Minibinder variants against a bacterial CENP-V/GFA domain-containing protein

Target, a CENP-V/GFA domain-containing protein: MTTFHGSCHCGSVRYEADIDLAAGTVKCNCSICTKLRFWAFIVAPTAFHLLQGQETLRDYRFGAQRDGHAFCSVCGIHVFTTVAAGPFVAVTVASLDDLPVDALMAAPVRYIDGRNDNWHTAPAEVRHL

Starting binder, 63 residues: NGNISIDELERLALEDFGGKDAPYYRRIAAELRRIEAEDPEEARRIAKKMYVYYEILAAGKNQ

Predicted complex (target, then binder):
């Protein structure tokens, strides 16, 4: 497990996360994940530390969903999602600043058919995710 | 399948990821039991989702 650093685009939001690259990343086809281009490492809550920008972050939730999608209110970049059901933080891959590309590409990707509420099944099509 | 009881979900989390995170997993299980009392279908949906995340975290331990 290695500590990586992430941020939004404007720099107002900064965090650290202890990521086990071997656990891999998640992509999902549900409506919010489609709009976010959701791609994330899952970490335990003690593995995630917001370093700055608490006051700049905004938390988007909708309907009966309890997940909190955290984005920078200045530049609009989604940086992480707090998973309501668990203590997990989904750390947005695109917001990580010091993850080597070849290490990222070596990490497995788990695809989830969230659109149909099939959490243990990959969607029929994943090439656009 | 992904179906799992709240008790079994809590047990797996504490066995595999406990230690410093144990209080978080216990608190989440308690909240899920409160949801189950009012809306069992919602609690089942949430537990199924949590199980996927537990499997993802556990997969890293096997590598």
């Amino acid at each position: 497990m290695t500590t990586f650093h992430g941020s939004c685009h404007c720099g107002s939001v900064r965090y650290e996360a202890d990521i086990d690259l071997a656990a891999g990343t998640v992509k999902c086809n549900c409506s919010i994940c489609t709009k976010l281009r959701f791609w994330a490492f899952i970490v335990a809550p003690t593995a995630f530390h917001l370093l700055q920008g608490q006051e700049t972050l905004r938390d988007y939730r909708f309907g009966a969903q309890r997940d909190g999608h955290a984005f920078c209110s200045v530049c609009g970049i989604h940086v992480f999602t707090t998973v309501a059901a668990g203590p997990f933080v989904a750390v947005t891959v695109a917001s990580l600043d010091d993850l080597p590309v070849d290490a990222l590409m070596a990490a497995p990707v788990r695809y989830i058919d969230g659109r149909n509420d099939n959490w243990h099944t990959a969607p029929a099509e994943v090439r656009h995710l | 399948n992904g179906n799992i009881s709240i008790d079994e979900l809590e047990r797996l989390a504490l066995e595999d990821f406990g230690g410093k995170d144990a209080p978080y997993y216990r608190r989440i299980a308690a909240e899920l039991r409160r949801i189950e009392a009012e809306d069992p279908e919602e609690a089942r949906r949430i537990a199924k989702k949590m199980y996927v995340y537990y499997e993802i975290l556990a997969a890293g331990k096997n590598q």

The site has a hydrophobic centre formed by target Ile42, Val83 and the loop from Ala84 to Phe88. Around it lie target Thr46, Asp67, Arg110 and a loop carrying Asp117, Trp119 and His120. The starting binder meets this surface mainly with its second and third helices.

All structures and binding outcomes here are computed predictions, and none comes from an experiment. Every replacement is in the binder, and each variant is made from, and compared with, the best design so far.

Variant 1. D21F replaces an aspartate in helix 2 that touches target Thr46 and forms a hydrogen bond with it. Does D21F strengthen predicted binding? Prediction: No, binding gets weaker. The binder cannot be placed reliably, so its new contacts are unknown. Phenylalanine cannot supply the side-chain hydrogen bond, and its ring probably suits this polar spot poorly.

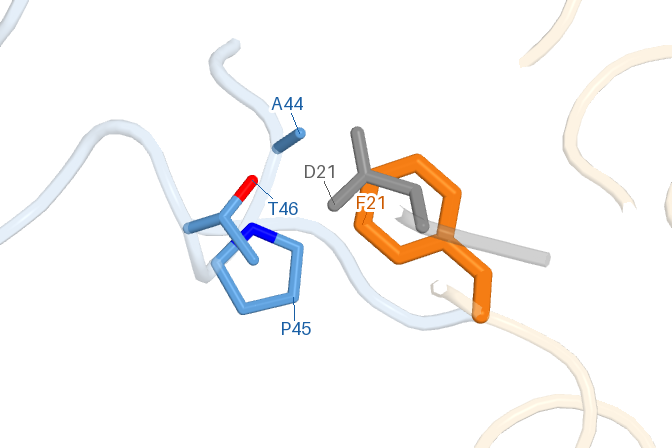
D21F near target Ala44, Pro45 and Thr46, with the old side chain in gray, the new one in orange and the target's residues in blue. In every panel, a dashed line is a polar contact in that particular model; the text follows the consensus of the predictions, so the two can differ.

Variant 2. K49V and L57F both lie in helix 3. Binder Lys49 forms a salt bridge with target Asp67 and rests against target Trp119, while binder Leu57 meets target Ile42 and Phe88. If both replacements were made, would modelled binding suffer? Prediction: Yes, it would suffer. No dependable arrangement emerges. Losing the charge pair or crowding the hydrophobic centre could each be responsible.

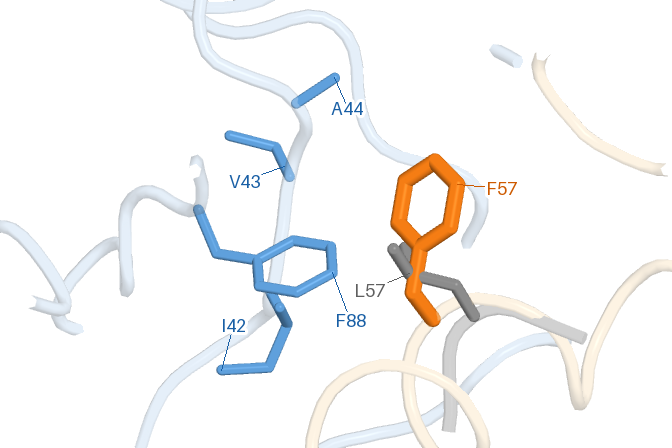
L57F with target Ile42, Val43, Ala44 and Phe88.

Variant 3. G60M and Q63V alter the binder's C-terminal end. Its Gly60 grazes target Asp20, Ala22 and Ala23, and its Gln63 touches target Ala22. Is this pair expected to gain affinity? Prediction: No, it reduces affinity. The binding geometry is uncertain. Two hydrophobic side chains may be a poor match for this partly polar edge, but their effects cannot be separated.

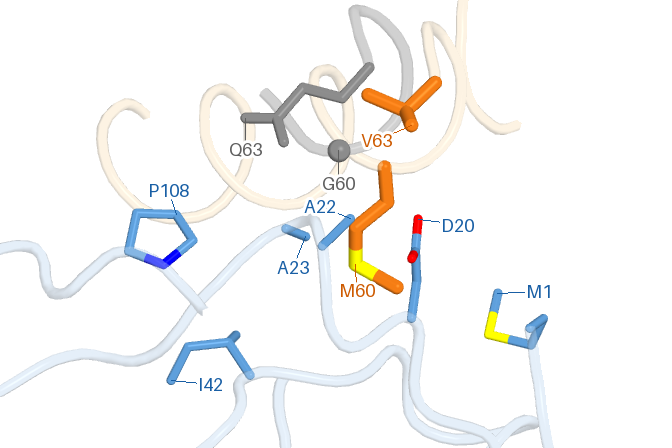
G60M and Q63V, with target residues including Asp20, Ala22 and Ala23.

Variant 4. K20Y changes a lysine in the loop before helix 2 that lies against target Thr46. Would you expect K20Y to destabilise the complex? Prediction: Yes, the complex is likely destabilised. There are no trustworthy new contacts to explain why. A rigid ring may fit this turn less easily than a flexible, charged chain.

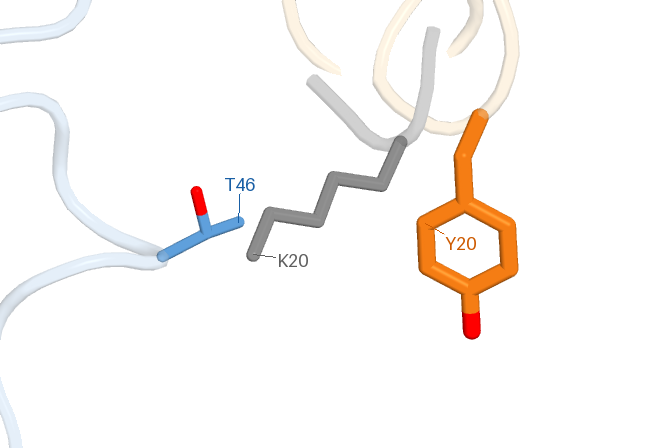
K20Y beside target Thr46.

Variant 5. I56V shortens an isoleucine in helix 3 that contacts target Val26, Ile42 and Arg110. G60R replaces the glycine that skims target Asp20, Ala22 and Ala23. In the computational model, does the pair tighten or loosen the complex? Prediction: Neither, the modelled complex is about the same, and the pair is not kept. Binder Val56 still meets target Val26 and Ile42 but loses Arg110, while binder Arg60 reaches target Asp20. A small loss and a small gain may cancel, or both replacements may be neutral.

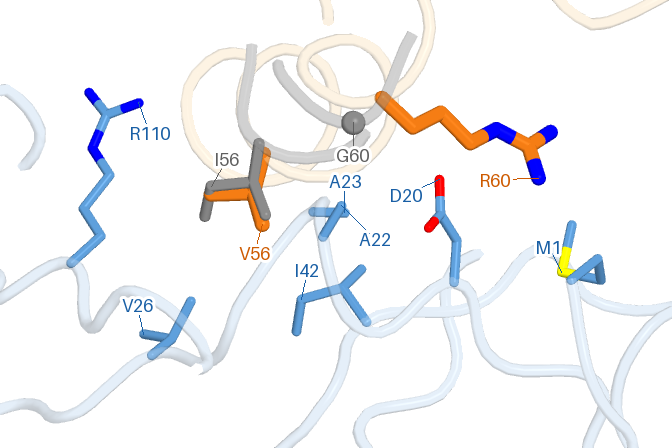
I56V and G60R, with target residues including Asp20, Val26, Ile42 and Arg110.

Variant 6. Y25G removes a tyrosine ring in helix 2 that sits against target Pro87 and Phe88. In terms of predicted binding, is this an improvement or a regression from the best design so far? Prediction: A regression. The model finds no convincing placement. Glycine offers no side chain to cover these hydrophobic residues, and its flexibility may also weaken the helix.

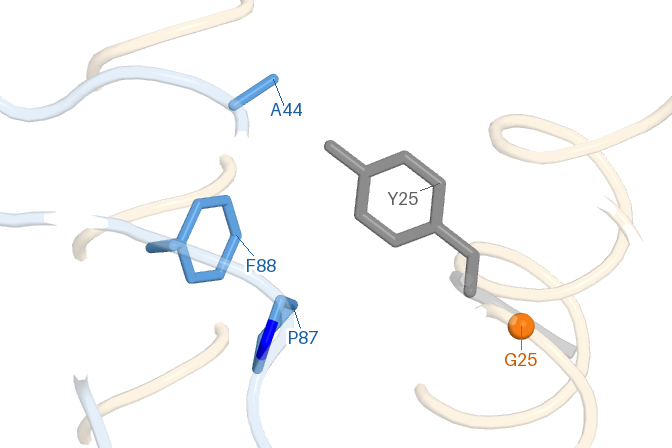
Y25G with target Ala44, Pro87 and Phe88.

Variant 7. K20R changes the lysine next to target Thr46, and L57N changes the leucine against target Ile42 and Phe88. Do they strengthen computed binding? Prediction: No, binding gets weaker. The new contacts are unresolved. Arginine preserves the charge, whereas asparagine brings a polar amide to a hydrophobic patch. That makes L57N the likelier cause, although neither replacement is tested alone.

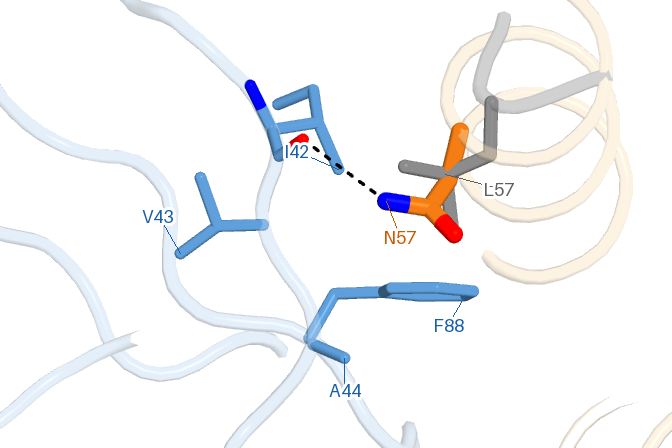
L57N with target Ile42, Val43, Ala44 and Phe88.

Variant 8. L57V puts a smaller side chain in place of the same leucine, which contacts target Ile42 and Phe88. If L57V were made, would predicted binding suffer? Prediction: No, it would hold steady, and the starting design stays the best so far. Binder Val57 reaches both target residues, which suggests that a modest aliphatic side chain is enough here.

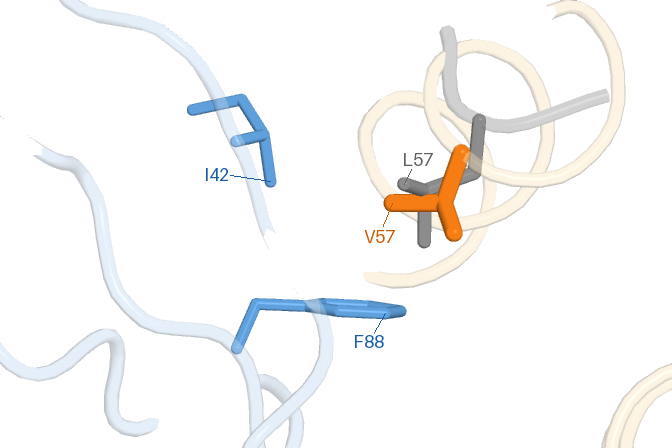
L57V beside target Ile42 and Phe88.

Variant 9. E42Y replaces a helix 3 glutamate in glancing contact with target Ala64. K49L replaces the lysine that pairs with target Asp67 and leans on target Trp119. Is this combination expected to gain affinity? Prediction: No, it reduces affinity. The complex is too uncertain to inspect. Leucine can mimic the hydrocarbon stem of lysine but lacks its charge, so the missing salt bridge is a plausible cause. E42Y may also contribute.

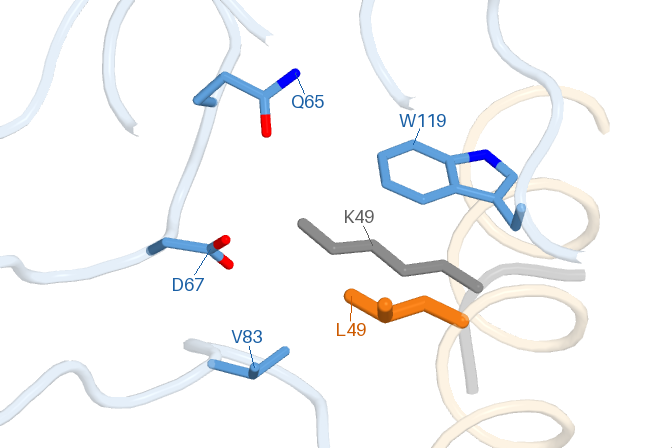
K49L with target Gln65, Asp67, Val83 and Trp119.

Variant 10. E55R replaces a glutamate in helix 3 that makes a salt bridge with target Arg110 and a hydrogen bond to target His120. Would you expect E55R to destabilise the complex? Prediction: Yes, the complex is likely destabilised. No reliable binding mode appears. A long, positive side chain facing target Arg110 probably brings repulsion, and perhaps crowding too.

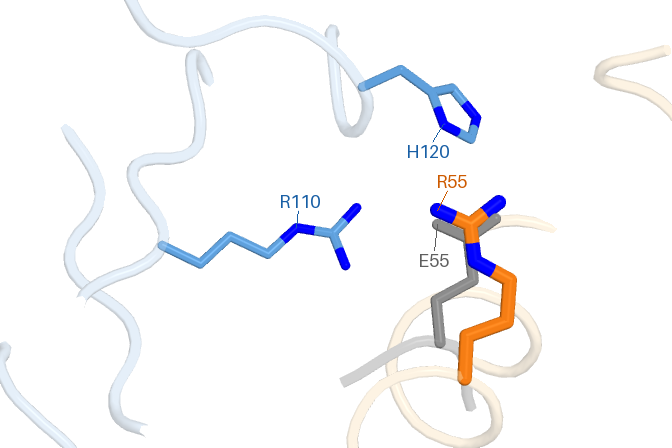
E55R with target Arg110 and His120.

Variant 11. G60I and Q63I replace the glycine that brushes target Asp20, Ala22 and Ala23 and the glutamine resting on target Ala22. In the computational model, do they tighten or loosen the complex? Prediction: They loosen it. The binder's position is unclear. Since arginine is tolerated at binder position 60 in variant 5, size alone is an unlikely explanation. Added hydrophobicity or the loss of binder Gln63 would fit both this result and variant 3.

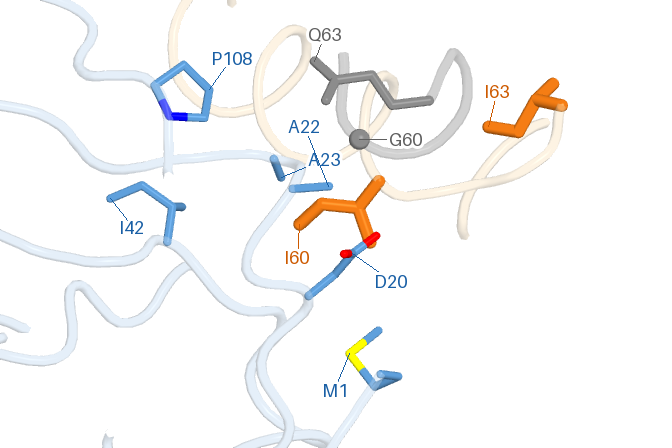
G60I and Q63I, with target residues including Asp20, Ala22 and Ala23.

Variant 12. R45H changes a helix 3 arginine that touches target Asp117, and K49N changes the lysine that engages target Asp67 and Trp119. In terms of modelled binding, is this variant an improvement or a regression? Prediction: A regression. Its contacts cannot be read with confidence. Both replacements take positive charge away from the vicinity of target aspartates. Every variant lacking binder Lys49 fares worse, which points to its salt bridge, although each carries a second replacement.

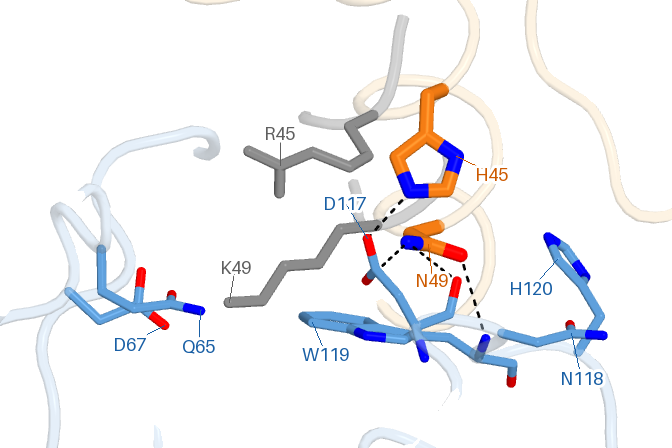
R45H and K49N, with target residues including Asp67, Asp117 and Trp119.

Variant 13. E55Y puts an aromatic ring in place of the glutamate bonded to target Arg110 and His120. Does E55Y strengthen predicted binding? Prediction: No, binding gets weaker. The model settles on no credible arrangement. Tyrosine is uncharged, so charge repulsion cannot be the cause. Its bulky ring may be hard to accommodate beside these two target side chains.

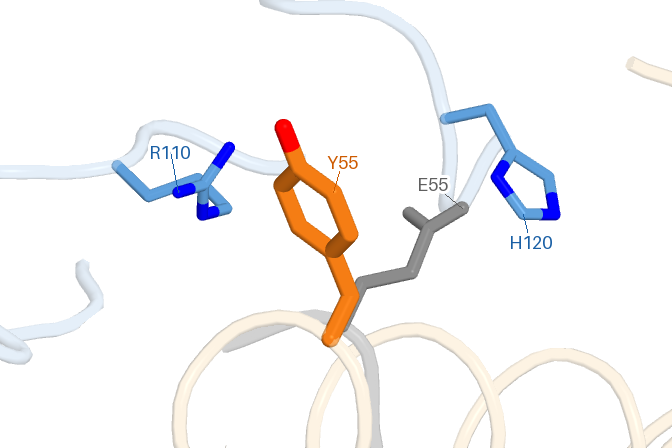
E55Y with target Arg110 and His120.

Variant 14. E55I exchanges that glutamate, the partner of target Arg110 and His120, for a branched aliphatic residue. If E55I were made, would computed binding suffer? Prediction: No, it would hold steady, and the replacement is not carried forward. Binder Ile55 makes only faint contact with the two target residues. Elsewhere, binder Lys48 gains a backbone hydrogen bond to target His120, and binder Lys49 reaches target Ala85. The salt bridge thus seems dispensable, perhaps because these contacts compensate. Arginine and tyrosine may fare worse more for what they add than for what they remove.

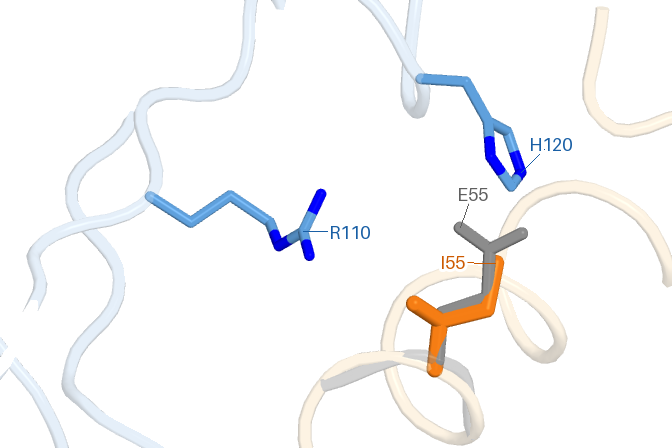
E55I with target Arg110 and His120.

Variant 15. F17L replaces a phenylalanine in helix 1 that has no consistent contact with the target. Is F17L expected to gain affinity? Prediction: Yes, affinity improves, and this becomes the best design so far. Binder Leu17 now meets target Phe88, while binder Tyr54 loses its contact with that ring. Binder Asp21 also gains a hydrogen bond to the backbone of target Thr46. The smaller leucine may let this part of the binder settle closer to the target.

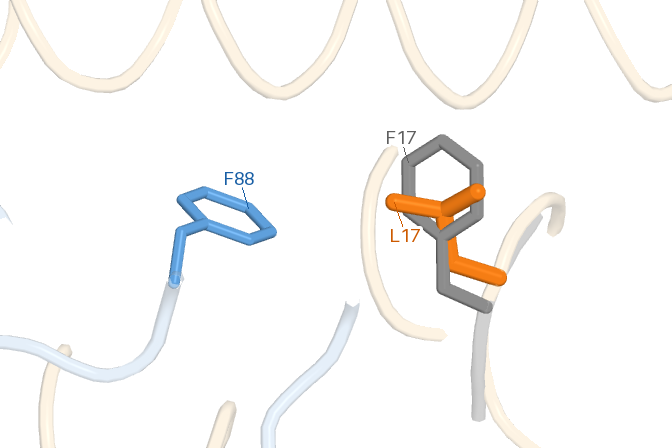
F17L beside target Phe88.

Variant 16. I28A and Y51H are added to the design carrying F17L. There, binder Ile28 in helix 2 contacts target Ala85 and Pro87, and binder Tyr51 in helix 3 contacts target His120. Would you expect the pair to destabilise the complex? Prediction: No, the complex is likely stabilised, and both replacements are kept. Binder Ala28 lies against target Gly86 and Pro87, and binder His51 stays against target His120. Binder Glu31 and Ile46 gain contacts with target Ala85 and Ala84, respectively. A shorter side chain at position 28 may let the target loop approach more closely, but the gain cannot be assigned to either replacement alone.

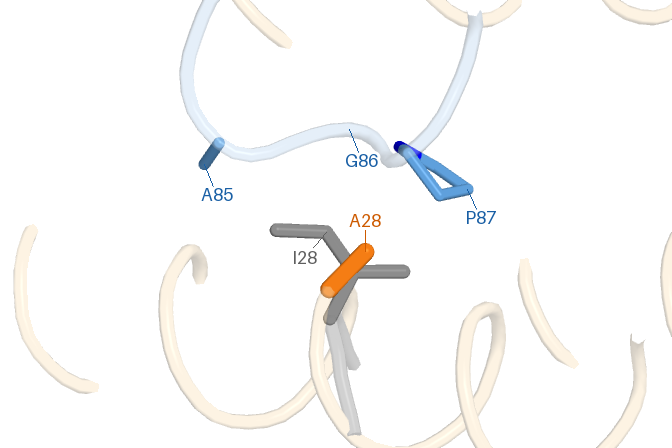
I28A with target Ala85, Gly86 and Pro87.

Variant 17. A13M, made on top of F17L, I28A and Y51H, replaces an alanine in helix 1 that has no lasting target contact. In the computational model, does it tighten or loosen the complex? Prediction: It tightens the complex, and A13M is kept. Binder Met13 reaches target Pro87 and Phe88. Binder Tyr54 regains target Phe88, while binder Met50 loses target Gly86. The long, flexible methionine probably fills hydrophobic space that alanine cannot reach.

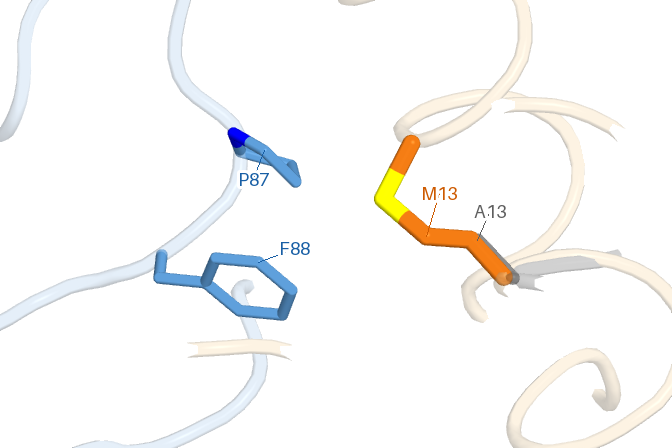
A13M beside target Pro87 and Phe88.

The best design overall is variant 17, which carries A13M, F17L, I28A and Y51H. It is predicted to bind far better than the starting design, and its interface is modelled with confidence.

Final binder: NGNISIDELERLMLEDLGGKDAPYYRRAAAELRRIEAEDPEEARRIAKKMHVYYEILAAGKNQ

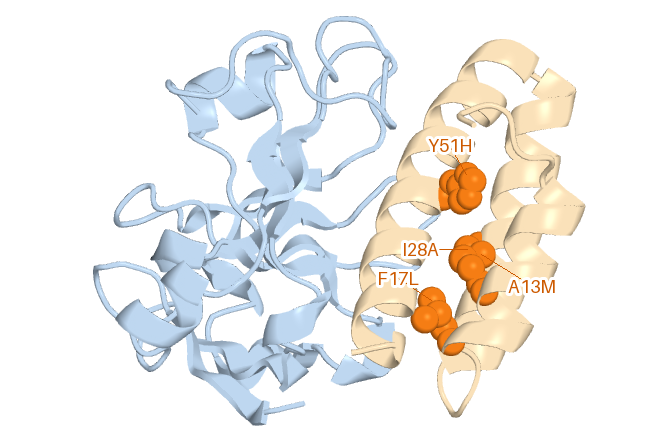
The whole final complex, with the target in pale blue, the binder in pale orange and the side chains that differ from the start as orange spheres.

Against this target, the predictions favor close hydrophobic cover of target Pro87 and Phe88. Binder Met13, Leu17, Tyr25, Met50, Tyr53, Tyr54 and Leu57 provide it, although positions 50, 53 and 54 are never varied. The preferred binder has a long, flexible hydrophobic residue at 13, leucine over phenylalanine at 17, tyrosine over glycine at 25, and leucine or valine at 57. A small alanine at 28 and histidine at 51 are favored as a pair.

Around that centre, the predictions favor keeping binder Lys20 and Asp21 beside target Thr46, and probably binder Lys49 opposite target Asp67. Binder position 55 accepts glutamate or isoleucine. The replacements to avoid are arginine or tyrosine at 55, aromatic rings at 20 and 21, and glycine at 25. On the less certain evidence of paired replacements, the predictions also disfavor asparagine or phenylalanine at 57, loss of the positive charges at 45 and 49, and hydrophobic residues at both 60 and 63.